Designing a minibinder against Bacteroidota nicotinic acid mononucleotide adenyltransferase

An arginine stands out on one strand of this site, amid a surface rich in aromatic rings and bordered by loops and a hydrophobic helix. The target is nicotinic acid mononucleotide adenyltransferase from Bacteroidota, possibly just one domain of it, and the binder is a helical protein of 90 residues.

Target sequence: MKTMINLVVVGFLMAFGAQAQSTSVYEKVGDQIKVTRYFENSDQVKEVGFFKDGKSHGQWTEYSASGEIRVEATYVEGKKEGAWFVWSDDRKTLHEVNYQANSIANHREWSLAQENLRVEK

Starting binder: MSARERLQELVERGEFSPEDKETLEGFFVEAVFAAMGDPEAFRRTIAKARNLLRELKPDDPEFVEEFVEAFAATAREAGRALAEALRRRR

Computed backbone of the complex, before any changes:
Amino acid sequence: MKTMINLVVVGFLMAFGAQAQSTSVYEKVGDQIKVTRYFENSDQVKEVGFFKDGKSHGQWTEYSASGEIRVEATYVEGKKEGAWFVWSDDRKTLHEVNYQANSIANHREWSLAQENLRVEK
Amino acid sequence: MSARERLQELVERGEFSPEDKETLEGFFVEAVFAAMGDPEAFRRTIAKARNLLRELKPDDPEFVEEFVEAFAATAREAGRALAEALRRRR
């Protein structure tokens, strides 16, 4: 069922970005479309998210090639919204960025170099 | 040149932001599903894409219509191919 959509959308995605060769799987879920994107030539999920009315909406999660969560994000009507959690490449720093319609309202960082995560008020 | 290849050329010429490409991708997939059996939904989705393109290229209506033509043709081809593939599965 999903193989032909992947083949056609991969052709379209080749025109849109540097990772146009990545495999994507689309599933219609009510009035939204769920997308699962994989790393090139891999069964490892790269990204999962939703579209509503053609725009990014709801929860989006990005993974590293090793399967660790790199980004947890929220969109509303295609705009960044709410708390975004982004890990540094070495996973020693977690960034929280709070968005209101693409604008940064505030941000915080936590360092995992110490045994316990500490949130500074 | 196929509709898909023409669409690829137009996307390159458009120099769209990654955010706008993501939105166009969402409209494209919606159009593919609609092309399988919901002509009204298809027309609505094409209209959404056209409106976005007019916002992004207000001074180039010829580009907008070329893009929309290739976009719609490609989505129809994909929808037909998907519908045919599903009929071959038993």

All structures and binding outcomes here come from computation, and none has been measured. Each design makes one edit to the reference, the best binder up to that point.

1. Problem: In the binder's second helix, E22 forms a salt bridge with target R37 and lies against target F51. What does E22→Q do? Solution: Predicted affinity rises sharply, and this design becomes the reference. Q22 gives up the salt bridge, packs against target F51 and W60, and hydrogen-bonds to target S56 and Y75. Binder E25 gains contact with target F16 and F51, while binder K48 loses its salt bridge to target D53. A neutral amide, able to both donate and accept hydrogen bonds, probably suits these aromatic surroundings better than a charge.

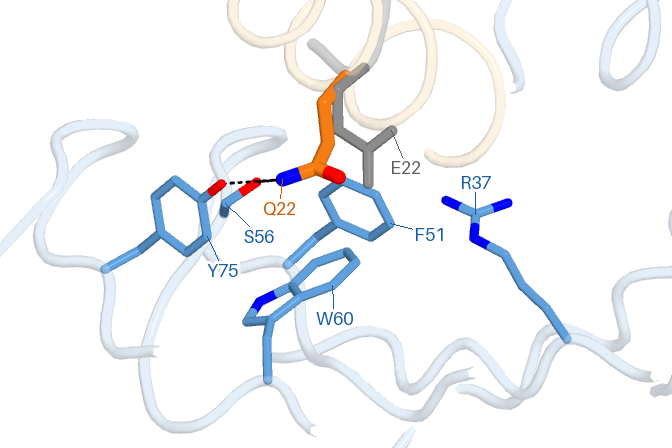
E22→Q with the old side chain in gray, the new one in orange, and target R37, F51, S56, W60 and Y75 in blue. Throughout, dashed lines are the polar contacts of just the one model drawn; a bond that most other predictions lack is treated as absent in the text.

2. Problem: Binder V29, also in helix 2, rests on target strand residues Y26 and I33. How does the larger side chain of V29→L fare? Solution: The modelled interaction gets much weaker, and V29 stays. No reliable binding arrangement emerges, so there are no new contacts to read. One possibility is that valine fills a tight space and the longer leucine holds the helix off the sheet.

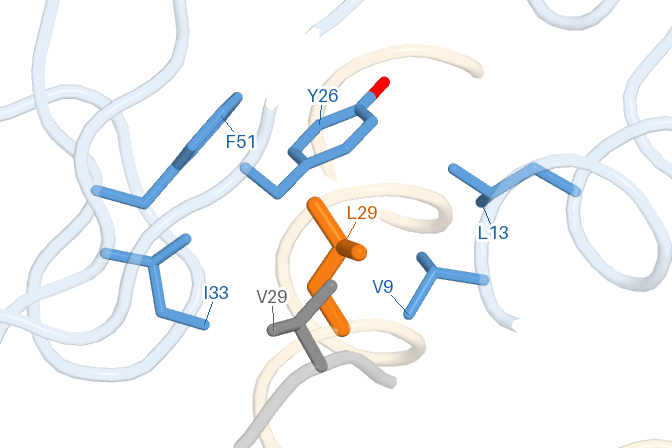
V29→L with target V9, L13, Y26, I33 and F51.

3. Problem: Binder E25, in the same helix, forms a salt bridge with target R37, hydrogen-bonds to target Y26 and touches target F12, F16 and F51. What follows from E25→D, which keeps the charge on a shorter side chain? Solution: The edit is predicted to destabilize the complex severely and is dropped. The binder's placement becomes uncertain. Aspartate may be too short to reach both polar partners, and it offers less hydrocarbon to the surrounding rings.

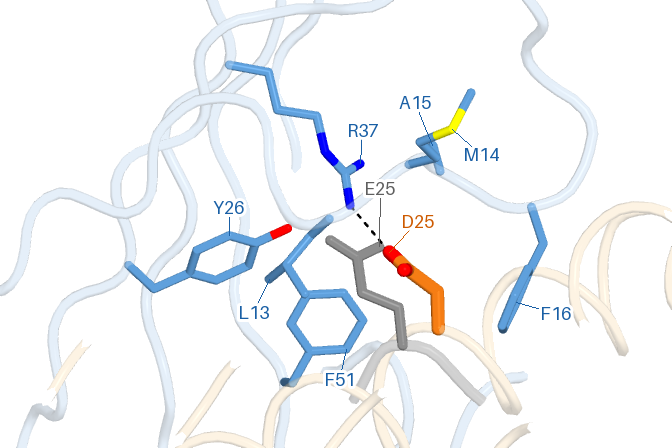
E25→D with target residues including F16, Y26, R37 and F51.

4. Problem: Binder E30, further along helix 2, hydrogen-bonds to the backbone of target G54. What happens when E30→L makes it nonpolar? Solution: Predicted affinity rises, and L30 joins Q22 in the reference. The leucine packs against target I33 and D53. Binder F28 gains contact with target L13, while binder K48 loses a hydrogen bond to the D53 backbone. The likely benefit is that leucine covers hydrophobic surface and removes a negative charge beside the target's aspartate.

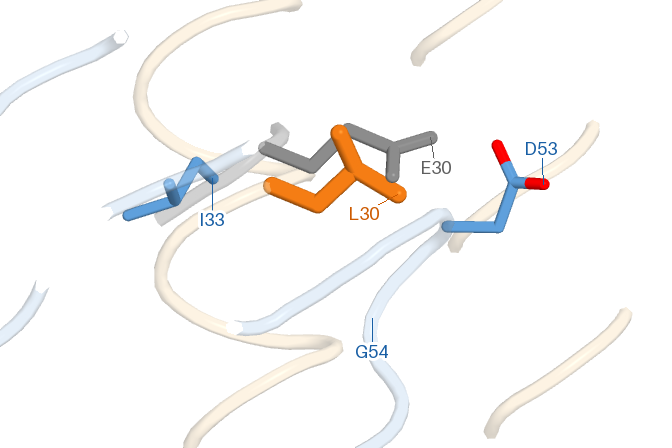
E30→L with target I33, D53 and G54.

5. Problem: In this reference, binder Q22 contacts target F51 and W60 and hydrogen-bonds to target S56. With L30 present, what does the reversal Q22→E do? Solution: Predicted affinity falls steeply, so Q22 is retained. Glutamate regains the salt bridge to target R37 and still touches both rings, but the S56 hydrogen bond disappears and binder E25 loses contact with F51. As in design 1, the salt bridge apparently cannot repay the cost of placing a charge here, close to the acidic E25.

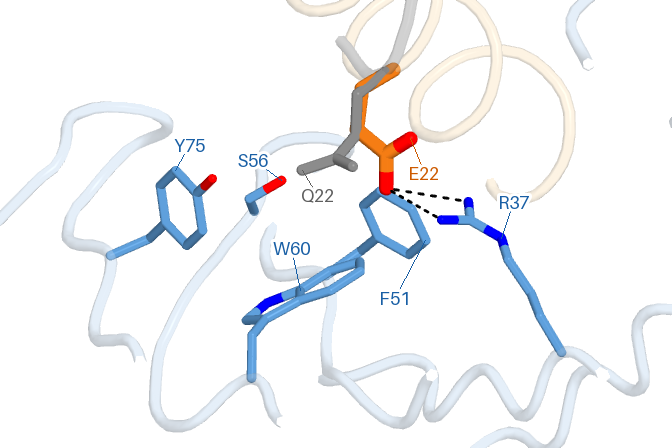
Q22→E with target R37, F51, S56, W60 and Y75.

6. Problem: Binder E19, near the start of helix 2, only grazes target K80. What comes of shortening it with E19→D? Solution: The modelled interaction is about as strong as before, and the edit is not kept. D19 forms a salt bridge with K80, but an ion pair at the rim probably gains little over the same charges surrounded by water.

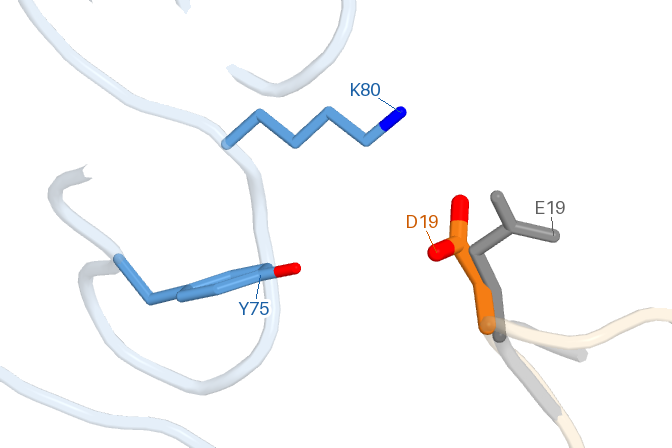
E19→D with target Y75 and K80.

7. Problem: In the binder's fourth helix, A78 sits against F12 of the target's helix. What does the added bulk of A78→L bring? Solution: Predicted affinity holds steady, and alanine remains. L78 merely brushes target V9. Binder F67 gains contact with target F16 as binder F28 loses target L13, which suggests that packing is redistributed without being improved.

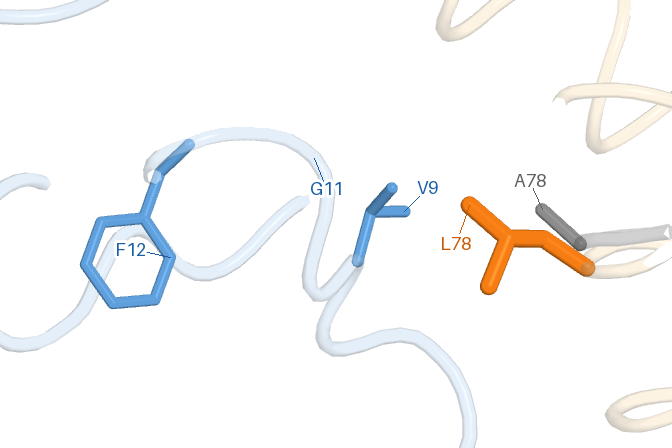
A78→L with target V9, G11 and F12.

8. Problem: Binder L52, in helix 3, has no lasting contact with the target. How does L52→Y affect the complex? Solution: Its predicted stability is essentially unchanged, and L52 stays. The tyrosine also finds no partner on the target. A backbone hydrogen bond appears between binder F27 and target G54, with no evident benefit.

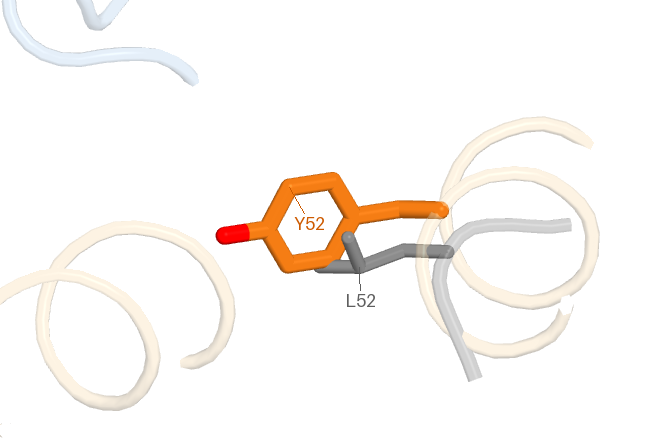
L52→Y, with no target residue near enough to show.

9. Problem: Binder F28, in helix 2, nestles against F12, L13 and F16 of the target's helix. What is the effect of removing its ring with F28→L? Solution: Predicted affinity barely moves, and the reference keeps F28. Leucine touches the same residues, so this patch seems to need hydrophobic bulk more than aromatic character.

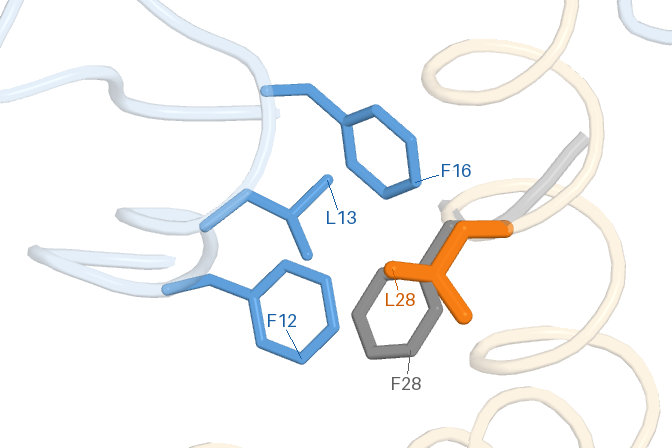
F28→L with target F12, L13 and F16.

10. Problem: Binder M36, late in helix 2, makes no persistent target contact. What does trimming it with M36→A do? Solution: The modelled interaction gets neither stronger nor weaker, and the edit is set aside. Alanine likewise stays clear of the target, so the methionine probably adds little to the interface.

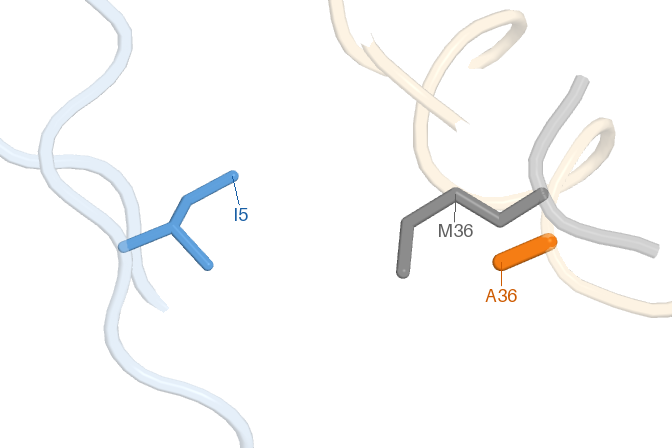
M36→A with target I5.

11. Problem: Binder T23, next to Q22, lightly touches target loop residue G54. How does T23→N change matters? Solution: The modelled interaction gets stronger, and N23 is carried forward with Q22 and L30. Asparagine hydrogen-bonds to the backbones of target S56 and G78 and to the S56 side chain, and it packs against G78. Its amide seems well placed to link these loops. The backbone bond between binder F27 and target G54 also appears, but it brought no gain in design 8, making the amide the likelier explanation.

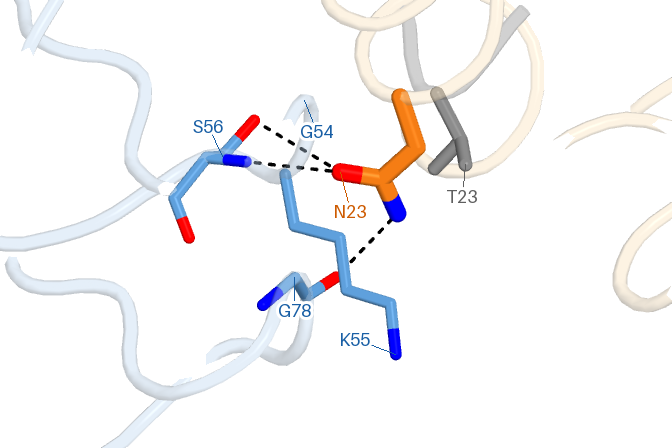
T23→N with target G54, K55, S56 and G78.

12. Problem: Binder A85, near the end of helix 4, has no regular partner on the target. What results from A85→V? Solution: Predicted affinity stays level, and A85 is retained. Valine makes no steady contact either, so its extra carbons presumably bury little target surface.

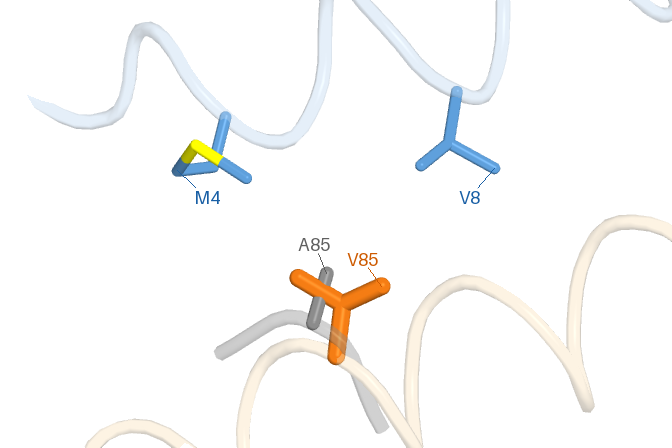
A85→V with target M4 and V8.

13. Problem: Binder F27, in helix 2, lies over target G54 and K55, and its backbone hydrogen-bonds to that of G54. What does F27→L do? Solution: The complex is predicted to be about equally stable, so F27 stays. Leucine keeps the G54 packing and the backbone bond but loses K55, while binder L82 gains target V8. The ring's contact with the lysine appears dispensable.

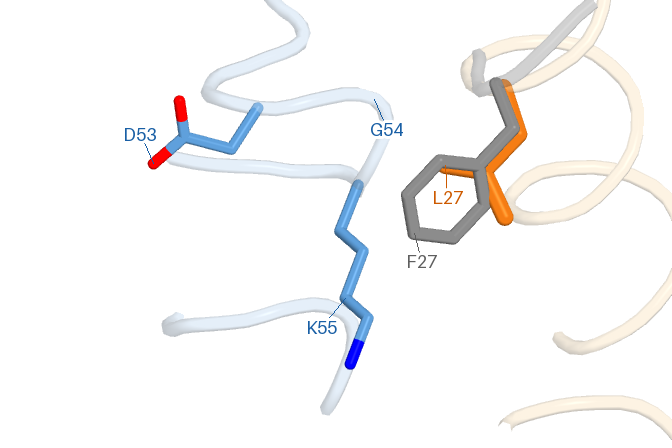
F27→L with target D53, G54 and K55.

14. Problem: Binder L86, at the far end of helix 4, has no stable target contact in the reference. How does the more flexible L86→M fare? Solution: There is no clear shift in predicted affinity, and the edit is not adopted. Methionine also fails to settle on the target, consistent with a position beyond the main interface.

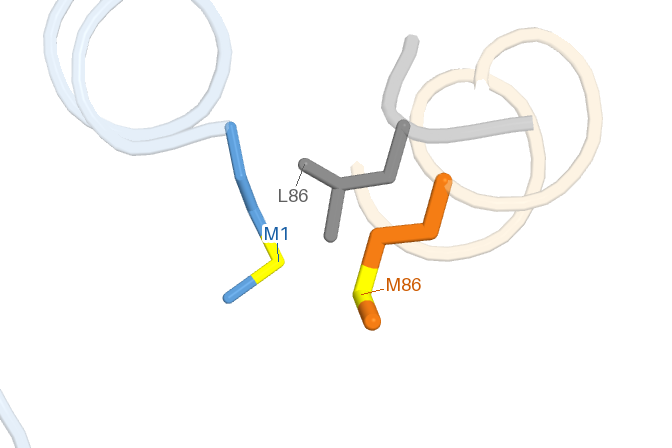
L86→M with target M1.

15. Problem: Binder F33, in helix 2, spans target strand residues Y26, K28 and I33. What follows from F33→L? Solution: The modelled interaction is much the same, and F33 remains. Of those partners leucine keeps only I33. Binder F28 also loses target L13, and binder A78 loses target F12. The contacts do not explain why these losses cost so little.

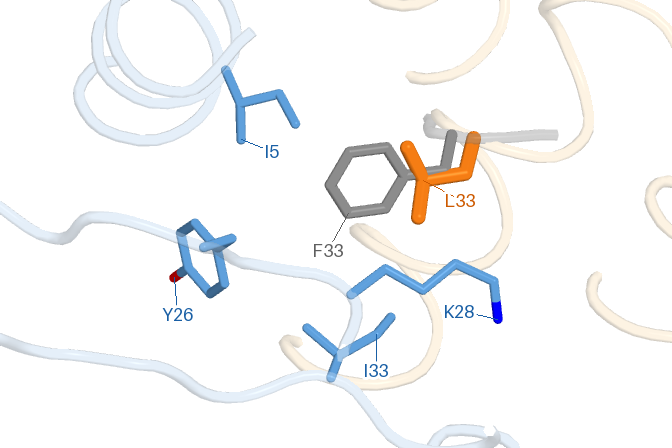
F33→L with target I5, Y26, K28 and I33.

16. Problem: Binder L82, in helix 4, leans on target I5. What happens when L82→F puts a ring there? Solution: Predicted affinity is little changed, and leucine is kept. Phenylalanine moves to target V8 and V9, apparently exchanging one hydrophobic contact area for another of similar value.

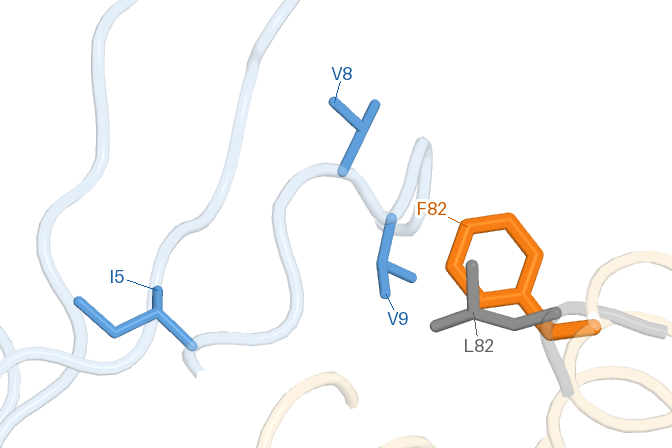
L82→F with target I5, V8 and V9.

17. Problem: Binder R4, in helix 1, packs against target F12. What does R4→V do by removing its charge and length? Solution: The edit is predicted neither to stabilize nor to destabilize the complex noticeably, and R4 stays. Valine still touches F12, suggesting that the contact depends on hydrocarbon and not on charge.

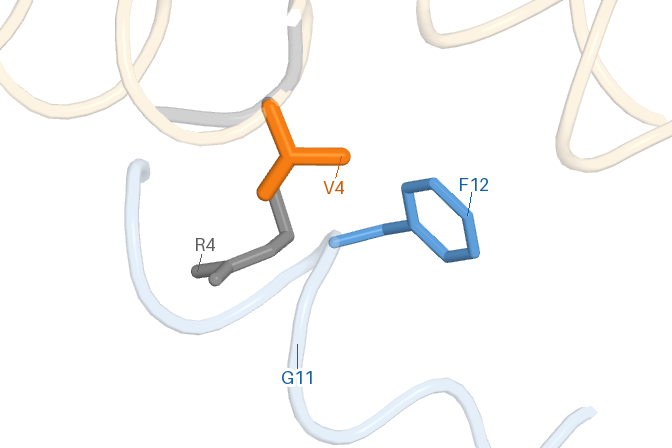
R4→V with target G11 and F12.

18. Problem: Binder E66, in helix 4, makes no sustained contact with the target. What is the effect of neutralizing it with E66→Q? Solution: Predicted affinity remains about where it was, and the reference is unchanged. Q66 also stays off the target, although binder F33 picks up target I5. The substitution that mattered so much at position 22 probably has no target surface to act on here.

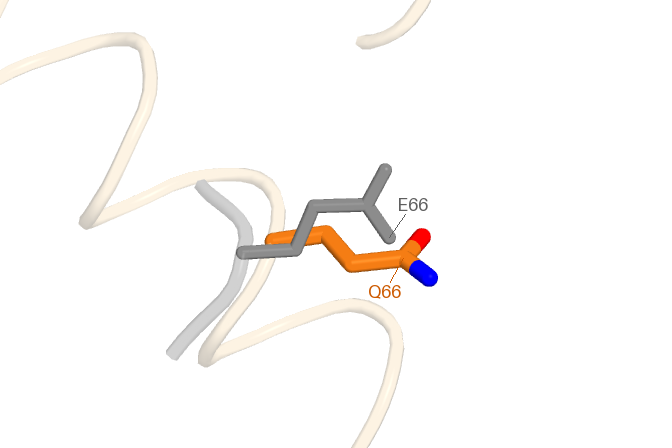
E66→Q, with no target residue within drawing range.

19. Problem: Binder A78 still rests on target F12, but the reference now carries N23. How does A78→L behave in this setting? Solution: Once again the modelled interaction hardly changes, and alanine stays. This time leucine keeps the F12 contact, and binder F67 again reaches target F16. The position seems to accept a larger side chain without rewarding it.

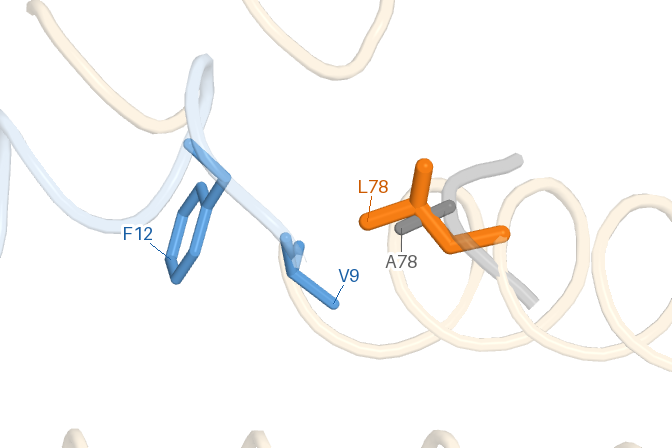
A78→L with target V9 and F12.

The best design overall is number 11, which carries E22→Q/T23→N/E30→L. Its predicted affinity is far higher than that of the starting binder, and its interface is modelled with confidence.

Final binder: MSARERLQELVERGEFSPEDKQNLEGFFVLAVFAAMGDPEAFRRTIAKARNLLRELKPDDPEFVEEFVEAFAATAREAGRALAEALRRRR

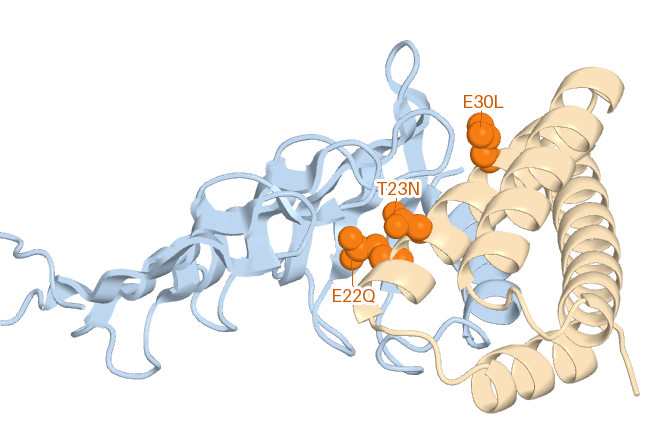
The whole final complex, with the target in pale blue, the binder in pale orange and the side chains that differ from the start as orange spheres.

What does this target want from a binder? The predictions favor an interface carried by helix 2. They favor neutral amides at binder positions 22 and 23: glutamine against target F51, W60 and S56, and asparagine linking target S56 and G78. They prefer the full reach of glutamate at 25 for target R37 and Y26, a compact valine at 29 against target L13, Y26 and I33, and leucine at 30 beside target I33 and D53.

Around this core, binder positions 27, 28 and 33 each accept phenylalanine or leucine, tested one at a time. Helices 1 and 4 cover the target's hydrophobic helix, but the edits tried there leave predicted affinity about the same. The predictions argue against glutamate at 22 or 30, aspartate at 25 and leucine at 29. They also give little reason to chase a salt bridge for its own sake or to add bulk at the rim.